# Nanobody substitutions against a nuclear transport factor 2 family protein

The target was a nuclear transport factor 2 family protein from Actinomycetes.

Target sequence: MTSQITDRMTTLIDESDIIRLLTRYAWCVDDKRWDDWAACFTDDTVITMPFASRSGREGLADWGRTALEPFDSTHHMSTNFEIVIDGDQAAARSKFQAVHVHVAARTDQHFIESGTYRWEFARTPDGTWLISSCTISVSWTAGKDETGLAGG

Starting nanobody, numbered sequentially along the chain: QVQLAESGGGLVQAGGSLRLSCAASGRTDDLLSLGWFRQAPGKERDFVAGIYVDSDNIYYADSVKGRFTITRDNYKNTLYLQMDSLKPEDTAVYYCKGLREEPKPFHIEQVWGQGTLVTVSS

Predicted starting complex, target first:
Amino acid sequence: MTSQITDRMTTLIDESDIIRLLTRYAWCVDDKRWDDWAACFTDDTVITMPFASRSGREGLADWGRTALEPFDSTHHMSTNFEIVIDGDQAAARSKFQAVHVHVAARTDQHFIESGTYRWEFARTPDGTWLISSCTISVSWTAGKDETGLAGG
Amino acid sequence: QVQLAESGGGLVQAGGSLRLSCAASGRTDDLLSLGWFRQAPGKERDFVAGIYVDSDNIYYADSVKGRFTITRDNYKNTLYLQMDSLKPEDTAVYYCKGLREEPKPFHIEQVWGQGTLVTVSS
């Protein structure tokens, strides 16, 4: 009785903490805070895309900086979270839309990606959730990628 | 369970062409993507080209754009890599890689084939 209520409240807290983690991920990218962005991930994290698959947090900040630094700004939006908690592990999926601005004054030249993220998470010994896996699936794009990020 | 089987590797002269196949078998309904990676002697495994299964979005590494073409046969669950204008630096073992979602929600598993050797001679 009390144990079941505690379990449900723990699940709610974990779900909230995971959404806050993914929100921090997006803010760090858009603010170009690459060290803070890399800190969202576990040491042995895996990021998976068709054109790149990388393991480990080492070098991740520099990788993200190099990929997105050419844009004047970005705007990452995530919605439609589905989260499953299993003890010290969790998984989620979400929809995303990422707007990449080449030149702020040229709004007709934005590059937009929309798709689905699939996430996995691990709880650290201090109780903090971190991203252990991120798989990015692009459903469609609009505009032209002048940097080659999506091969457009 | 998904198994990937590569075929079509061989010896070819520079400027020649070769076509690789990656046949996916087993529980292929859960595949999210299929792609080609290559590993040259003494180097790490590098991305070559790949496709998202649901959207048919295709991606190429810069080093192969304009020379390599990916196509897919949905009936046979087979990914093809057409390699044209081959260069000695394309010499590598070519691996097929699949990403699949397991029955456990959102868990992503990487599946690799055993590889097929491509040798491009001068």
């Amino acid at each position: 009785m009390t144990s079941q209520i505690t379990d449900r409240m723990t699940t709610l807290i974990d779900e909230s903490d995971i959404i806050r983690l993914l929100t921090r991920y997006a803010w760090c990218v858009d603010d170009k805070r690459w060290d803070d962005w890399a800190a969202c991930f576990t040491d042995d994290t895996v990021i998976t895309m068709p054109f790149a698959s990388r393991s480990g947090r080492e070098g991740l900040a520099d990788w993200g900086r190099t990929a997105l630094e050419p844009f004047d700004s970005t705007h990452h939006m995530s919605t439609n979270f589905e989260i499953v908690i299993d003890g010290d592990q969790a998984a989620a999926r979400s929809k995303f839309q990422a707007v990449h601005v080449h030149v702020a004054a040229r709004t007709d030249q934005h590059f937009i990606e929309s798709g689905t993220y699939r996430w996995e998470f691990a709880r650290t010994p201090d109780g903090t959730w971190l991203i252990s896996s991120c798989t990015i699936s692009v459903s469609w794009t609009a505009g032209k990628d002048e940097t080659g990020l999506a091969g457009g | 369970q998904v198994q990937l089987a590569e075929s079509g590797g061989g010896l070819v002269q520079a400027g020649g062409s070769l076509r690789l196949s990656c046949a996916a078998s087993g529980r292929t309904d859960d595949l999210l993507s299929l792609g080609w990676f290559r590993q040259a002697p003494g180097k790490e495994r590098d991305f070559v080209a790949g496709i998202y299964v649901d959207s048919d979005n295709i991606y190429y590494a810069d080093s192969v754009k304009g020379r390599f073409t990916i196509t897919r046969d949905n009936y046979k669950n087979t990914l093809y890599l057409q390699m044209d204008s081959l260069k000695p630096e394309d010499t590598a073992v070519y691996y097929c890689k699949g990403l699949r979602e397991e029955p456990k929600p959102f868990h992503i598993e990487q599946v690799w084939g055993q590889g097929t050797l491509v040798t491009v001679s001068s």

All structures and binding changes were predicted by computer, and none was measured at the bench.

1. The first mutant changed Ser55 to Ala in CDR2 and Ile108 to Arg in CDR3 of the starting nanobody, which served as the reference. Ser55 had rested on target Ser139, while Ile108 had lain against target Arg118 and Thr135, its backbone hydrogen-bonded to Glu120. Judged against the reference, the pair conferred greatly diminished predicted binding and was dropped. No reliable pose emerged. Repulsion between the new arginine and target Arg118 was plausible, but neither substitution could be singled out.

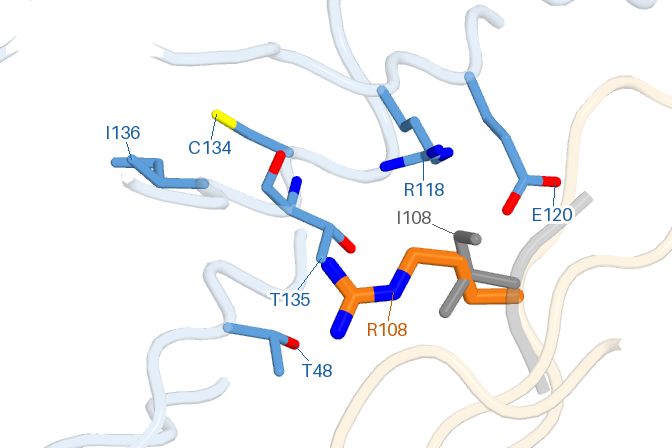
Ile108 to Arg, overlaid on the earlier pose near target Arg118, Glu120 and Thr135, with the old side chain gray, the new one orange and target residues blue. These views use one predicted model apiece and draw its polar contacts as dashes; the discussion ignores those that don't recur across predictions.

2. Leu32 to Asn in CDR1 was paired with His107 to Gln in CDR3. Leu32 had touched target Arg118, and His107 had packed against and hydrogen-bonded to target Glu120. This mutant was predicted to bind worse, so the reference stood. Its placement on the target was too uncertain for any contacts to explain the decline.

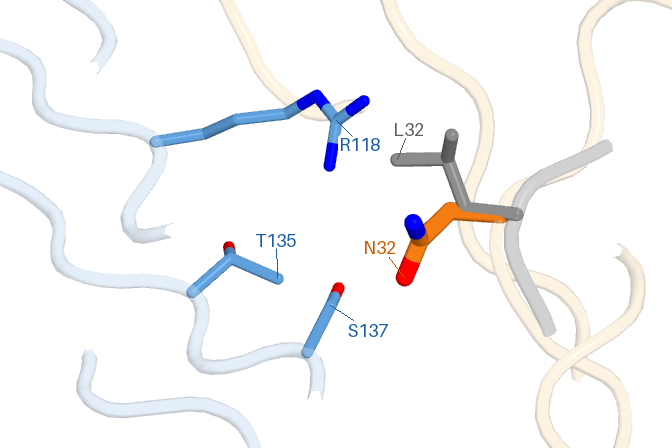
Leu32 to Asn, overlaid on the earlier pose beside target Arg118, Thr135 and Ser137.

3. Tyr52 to Ile in CDR2 was combined with Leu99 to Met in CDR3. Tyr52 had contacted target Pro50 and Ser137 and hydrogen-bonded to the Ile136 backbone, while Leu99 had touched target Thr48. The binder bearing both was expected to hold the target better, and it became the reference. In a shifted pose, Ile52 lay against target Pro50 and Phe51, and Met99 also reached Pro50. Binder Asn57 gained a hydrogen bond to target Thr141, while binder Leu32 and His107 left target Arg118 and Glu120, respectively. The nonpolar side chains probably suited the proline and phenylalanine rings, although their contributions were not separated.

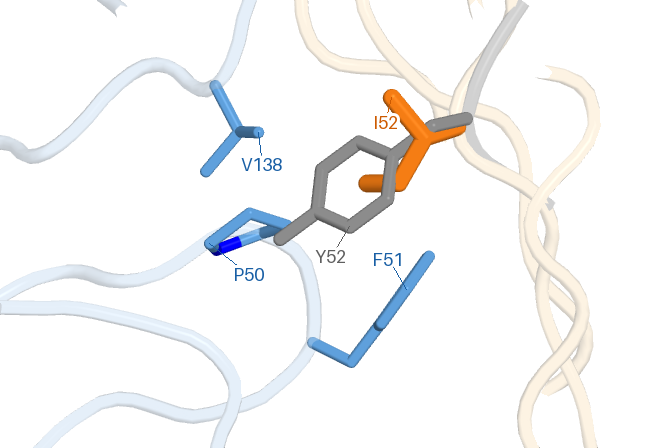
Tyr52 to Ile near target Pro50, Phe51 and Val138, with the old binder overlaid on the new pose.

4. Leu32 to Thr was made with Asp54 to Leu in CDR2. The old residues had only grazed target Ser137 and Ser139, respectively. Relative to the reference, the pair conferred greatly improved predicted binding, and both were carried forward. Thr32 hydrogen-bonded to target Ser137, and Leu54 settled against target Trp140. Binder Ser55 and Lys97 gained hydrogen bonds to the target backbone at Thr141 and Pro50, though binder Glu101 lost its salt bridge to target Arg118. Matching hydroxyl with hydroxyl, covering an aromatic ring with leucine, or both could have accounted for the gain.

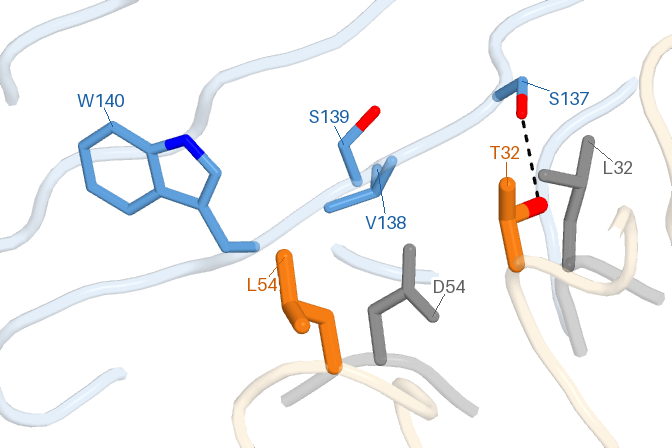
Leu32 to Thr and Asp54 to Leu, along the target stretch from Ser137 to Trp140.

5. Asn57 to Thr replaced a CDR2 residue that had hydrogen-bonded to target Thr141. The mutant bound better in the prediction and became the reference. Thr57 kept the hydrogen bond and also packed against Thr141. Threonine carries a methyl group beside its hydroxyl, which likely let it add close contact without giving up the polar one.

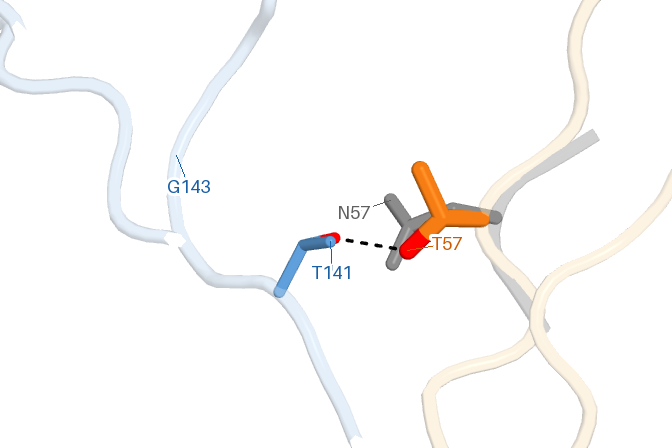
Asn57 to Thr, beside target Thr141 and Gly143.

6. Glu101 to Asp and Lys104 to Asn were introduced in CDR3. Glu101 had hydrogen-bonded to target Thr116 and Ser137 and rested on the latter, whereas Lys104 had no persistent partner. The binder bearing them was predicted to stick less well than the reference and was set aside. Asp101 kept the Thr116 bond and formed a salt bridge with target Arg118, but no longer hydrogen-bonded to Ser137. The Asn104 backbone also bonded to Arg118, while binder Phe106 left target Arg93, Thr116 and Arg118. The new polar contacts apparently did not repay these losses.

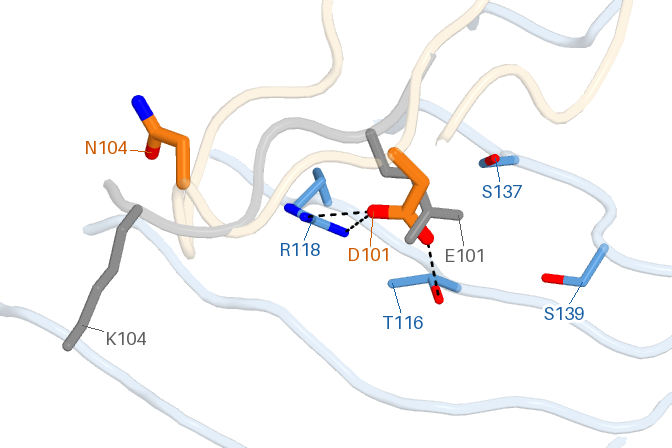
Glu101 to Asp and Lys104 to Asn, with target Thr116, Arg118 and Ser137.

7. Lys104 to Asn was next paired with Pro105 to Ser, at neighboring CDR3 positions that had made no lasting target contact. Judged against the reference, they conferred essentially no change in predicted binding and were not kept. Asn104 hydrogen-bonded to target Arg93, and the Ser105 backbone to target Arg118. Binder Phe106 moved from target Thr116 and Arg118 to Glu82, Val84 and Ala91, suggesting an exchange of contacts of similar worth.

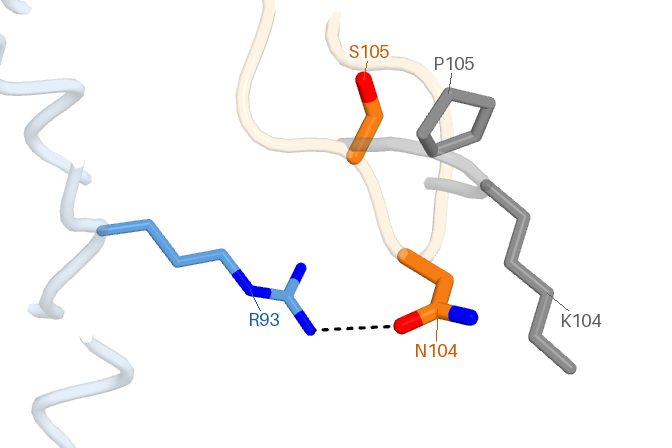
Lys104 to Asn and Pro105 to Ser, near target Arg93.

8. Lys104 to Asn was made alone, replacing a lysine without a consistent target partner. The prediction for this mutant was weaker binding, and the reference stayed. Asn104 found no regular partner either, but binder Phe106 lost its packing on target Thr116 and Arg118, and binder Glu101 its packing on target Ser137. Although the loop gained other contacts with target Arg93 and Arg118, the cost seemed to arise indirectly from its rearrangement.

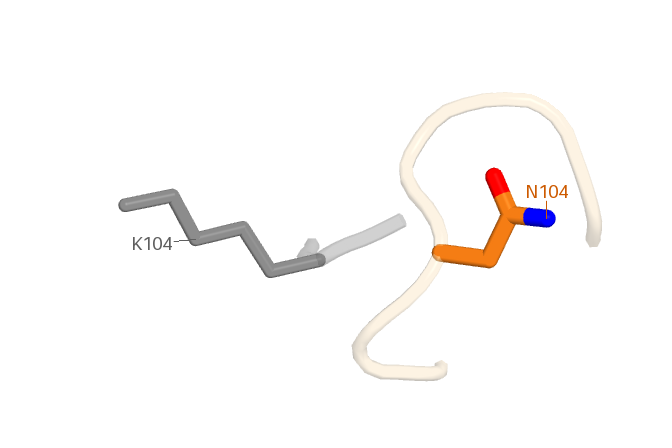
Lys104 to Asn, with no target residue near enough to draw.

9. Leu54 to Tyr and Ser55 to Asp altered CDR2. Both old residues had lain against target Trp140, and Ser55 had hydrogen-bonded to the target Thr141 backbone. The binder bearing the pair was expected to hold far more weakly than the reference and was discarded. Those contacts survived, and Asp55 added a hydrogen bond to Thr141, but binder Ile52 and Thr57 lost their packing on target Pro50 and Thr141. A bulkier ring, or a charge partly shielded from water, may have unsettled the patch.

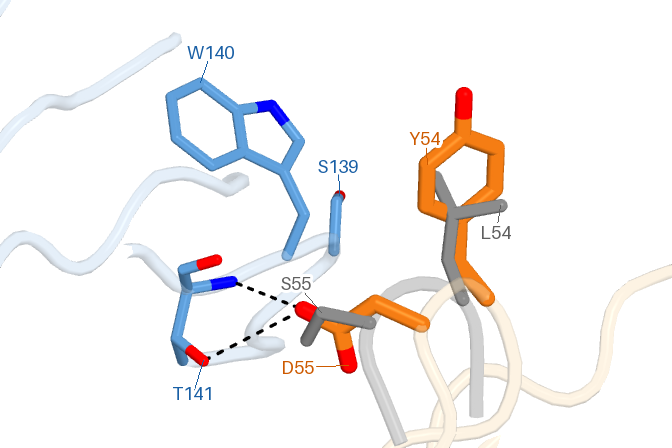
Leu54 to Tyr and Ser55 to Asp, beside target Ser139, Trp140 and Thr141.

10. Pro105 to Ser was tested alone, where the proline had no sustained target contact. Compared with the reference, it conferred about the same computed binding and was not adopted. The Ser105 backbone hydrogen-bonded to target Arg118, and binder Phe106 again traded target Thr116 and Arg118 for Glu82 and Val84. Removing the proline ring perhaps allowed another, equally serviceable loop shape.

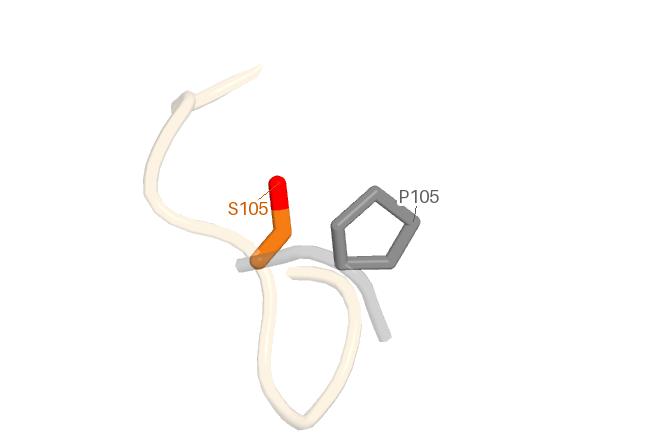
Pro105 to Ser, with no target residue within drawing distance.

11. His107 to Phe changed a CDR3 residue that no longer had a stable target partner. This mutant was predicted to bind about as well as the reference, which was retained. Phe107 only brushed target Arg118, so the more hydrophobic ring probably had little surface to cover.

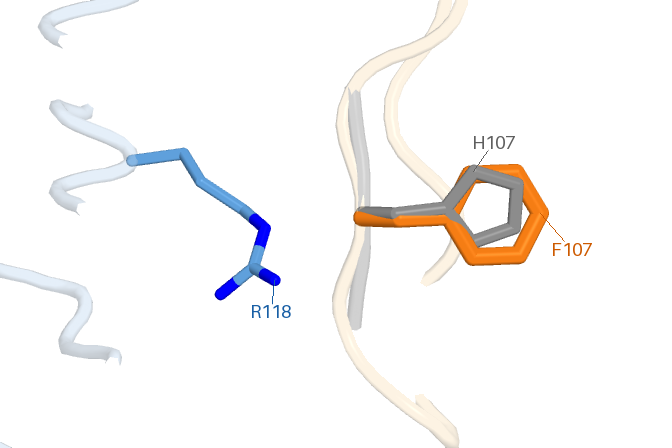
His107 to Phe, near target Arg118.

12. Ile51 to Tyr and Thr57 to Leu were combined in CDR2. Binder Ile51 had scarcely reached target Phe51, while Thr57 had packed against and hydrogen-bonded to target Thr141. The binder bearing both stuck far less well than the reference in the prediction and was dropped. Tyr51 remained marginal, and Leu57 turned to target Phe111 and Asp145. Binder Ser55 lost target Trp140 and the Thr141 backbone, bonding to that threonine's side chain instead. Leucine's lack of a hydroxyl was a likely cause, though the larger Tyr51 may also have disturbed the loop.

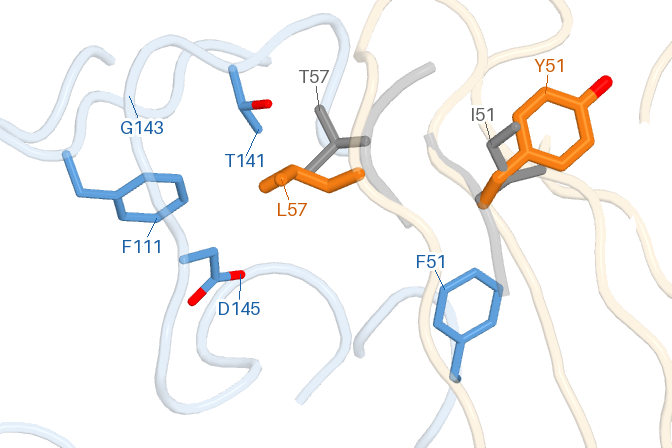
Ile51 to Tyr and Thr57 to Leu, with target Phe51, Phe111, Thr141 and Asp145.

13. Glu101 to Asp, made alone, shortened the side chain that had hydrogen-bonded to target Thr116 and Ser137. Judged against the reference, it conferred diminished predicted binding and was not kept. Asp101 retained Thr116 and formed a salt bridge with target Arg118, but lost Ser137. Binder Phe106 came away from target Thr116 and Arg118. In this loop, glutamate's extra length appeared useful for reaching both target hydroxyls.

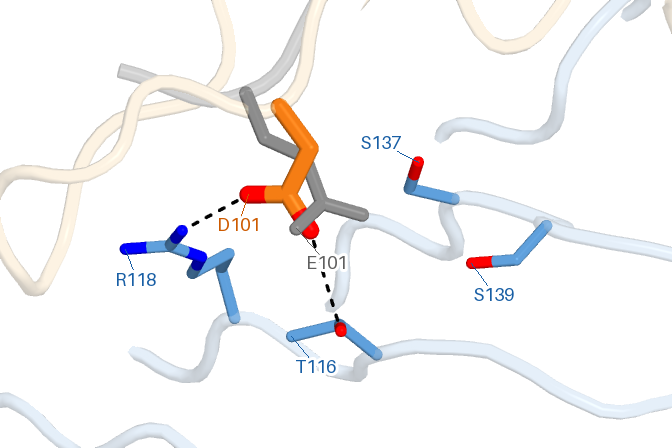
Glu101 to Asp, among target Thr116, Arg118, Ser137 and Ser139.

14. Glu101 to Asp was then joined by Pro105 to Ser. Glu101 had bridged target Thr116 and Ser137, and Pro105 had lacked a regular partner. The mutant's modelled binding was about level with the reference, which stayed in place. Asp101 bonded to target Thr116 and Arg118 and still rested on Ser137. The Ser105 backbone bonded to target Arg118, and binder Phe106 shifted to target Glu82, Val84 and Ala91. Serine seemed to offset the cost of Asp101, as it had that of Asn104, possibly by letting the loop resettle.

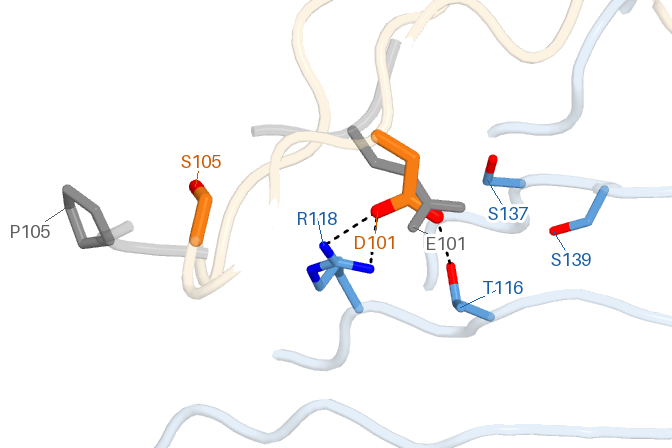
Glu101 to Asp and Pro105 to Ser, with target Thr116, Arg118 and Ser137.

15. Ile108 to Ala trimmed a CDR3 side chain that had covered target Arg118, Thr135 and Ser137. The binder bearing it was predicted to hold less well than the reference and was set aside. Ala108 only skimmed those residues. Despite some new CDR3 contacts, binder Thr32 lost its hydrogen bond to target Ser137, and binder Thr57 and Met99 lost their packing on target Thr141 and Pro50. Isoleucine's bulk probably helped seat the wider interface.

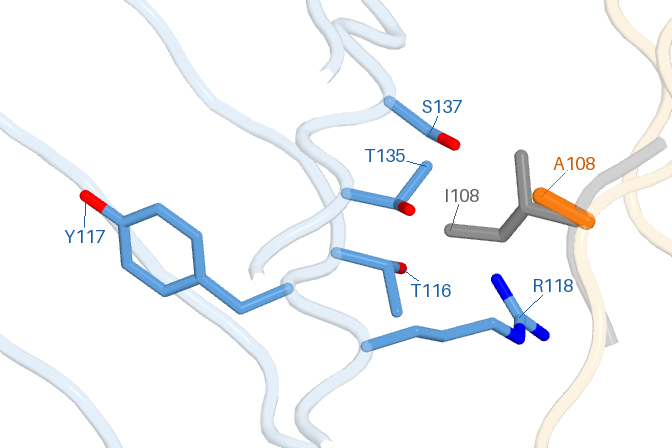
Ile108 to Ala, facing target Arg118, Thr135 and Ser137.

The best design overall was mutant 5, which carried Leu32 to Thr, Tyr52 to Ile, Asp54 to Leu, Asn57 to Thr and Leu99 to Met. Its interface was modelled with confidence, and its predicted binding was far better than that of the starting nanobody.

Final sequence: QVQLAESGGGLVQAGGSLRLSCAASGRTDDLTSLGWFRQAPGKERDFVAGIIVLSDTIYYADSVKGRFTITRDNYKNTLYLQMDSLKPEDTAVYYCKGMREEPKPFHIEQVWGQGTLVTVSS

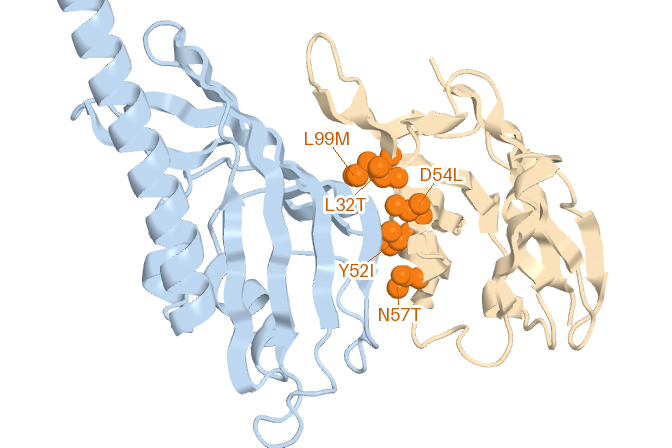
The final complex, with the target pale blue, the binder pale orange and side chains that differ from the start shown as orange spheres.

For this target, the predictions favored nonpolar cover over the Pro50 and Phe51 loop and over Trp140. Binder Ile52 spanned both areas, Met99 met Pro50, and Leu54 met Trp140, while the binder's aromatic Phe37, Phe47 and Tyr59 gathered around Phe51. Along the target strand from Ser137 to Thr141, they favored small hydroxyl side chains at binder positions 32, 55 and 57. Of the retained substitutions, only Asn57 to Thr was tested alone. In CDR3, the favored design used Lys97 to reach the target Pro50 backbone, the long Glu101 to bridge target Thr116 and Ser137, and the bulky, hydrophobic Phe106 and Ile108 to lie against target Arg118.

The predictions disfavored alanine at binder position 108, and Asp101 or Asn104 unless Ser105 accompanied them. They also disfavored the pairs Ala55 with Arg108, Asn32 with Gln107, Tyr54 with Asp55, and Tyr51 with Leu57. Ser105 and Phe107 were tolerated without benefit. Once the interface was established, added hydrogen bonds or salt bridges to target Arg118 brought no predicted gain when they came at the expense of existing packing.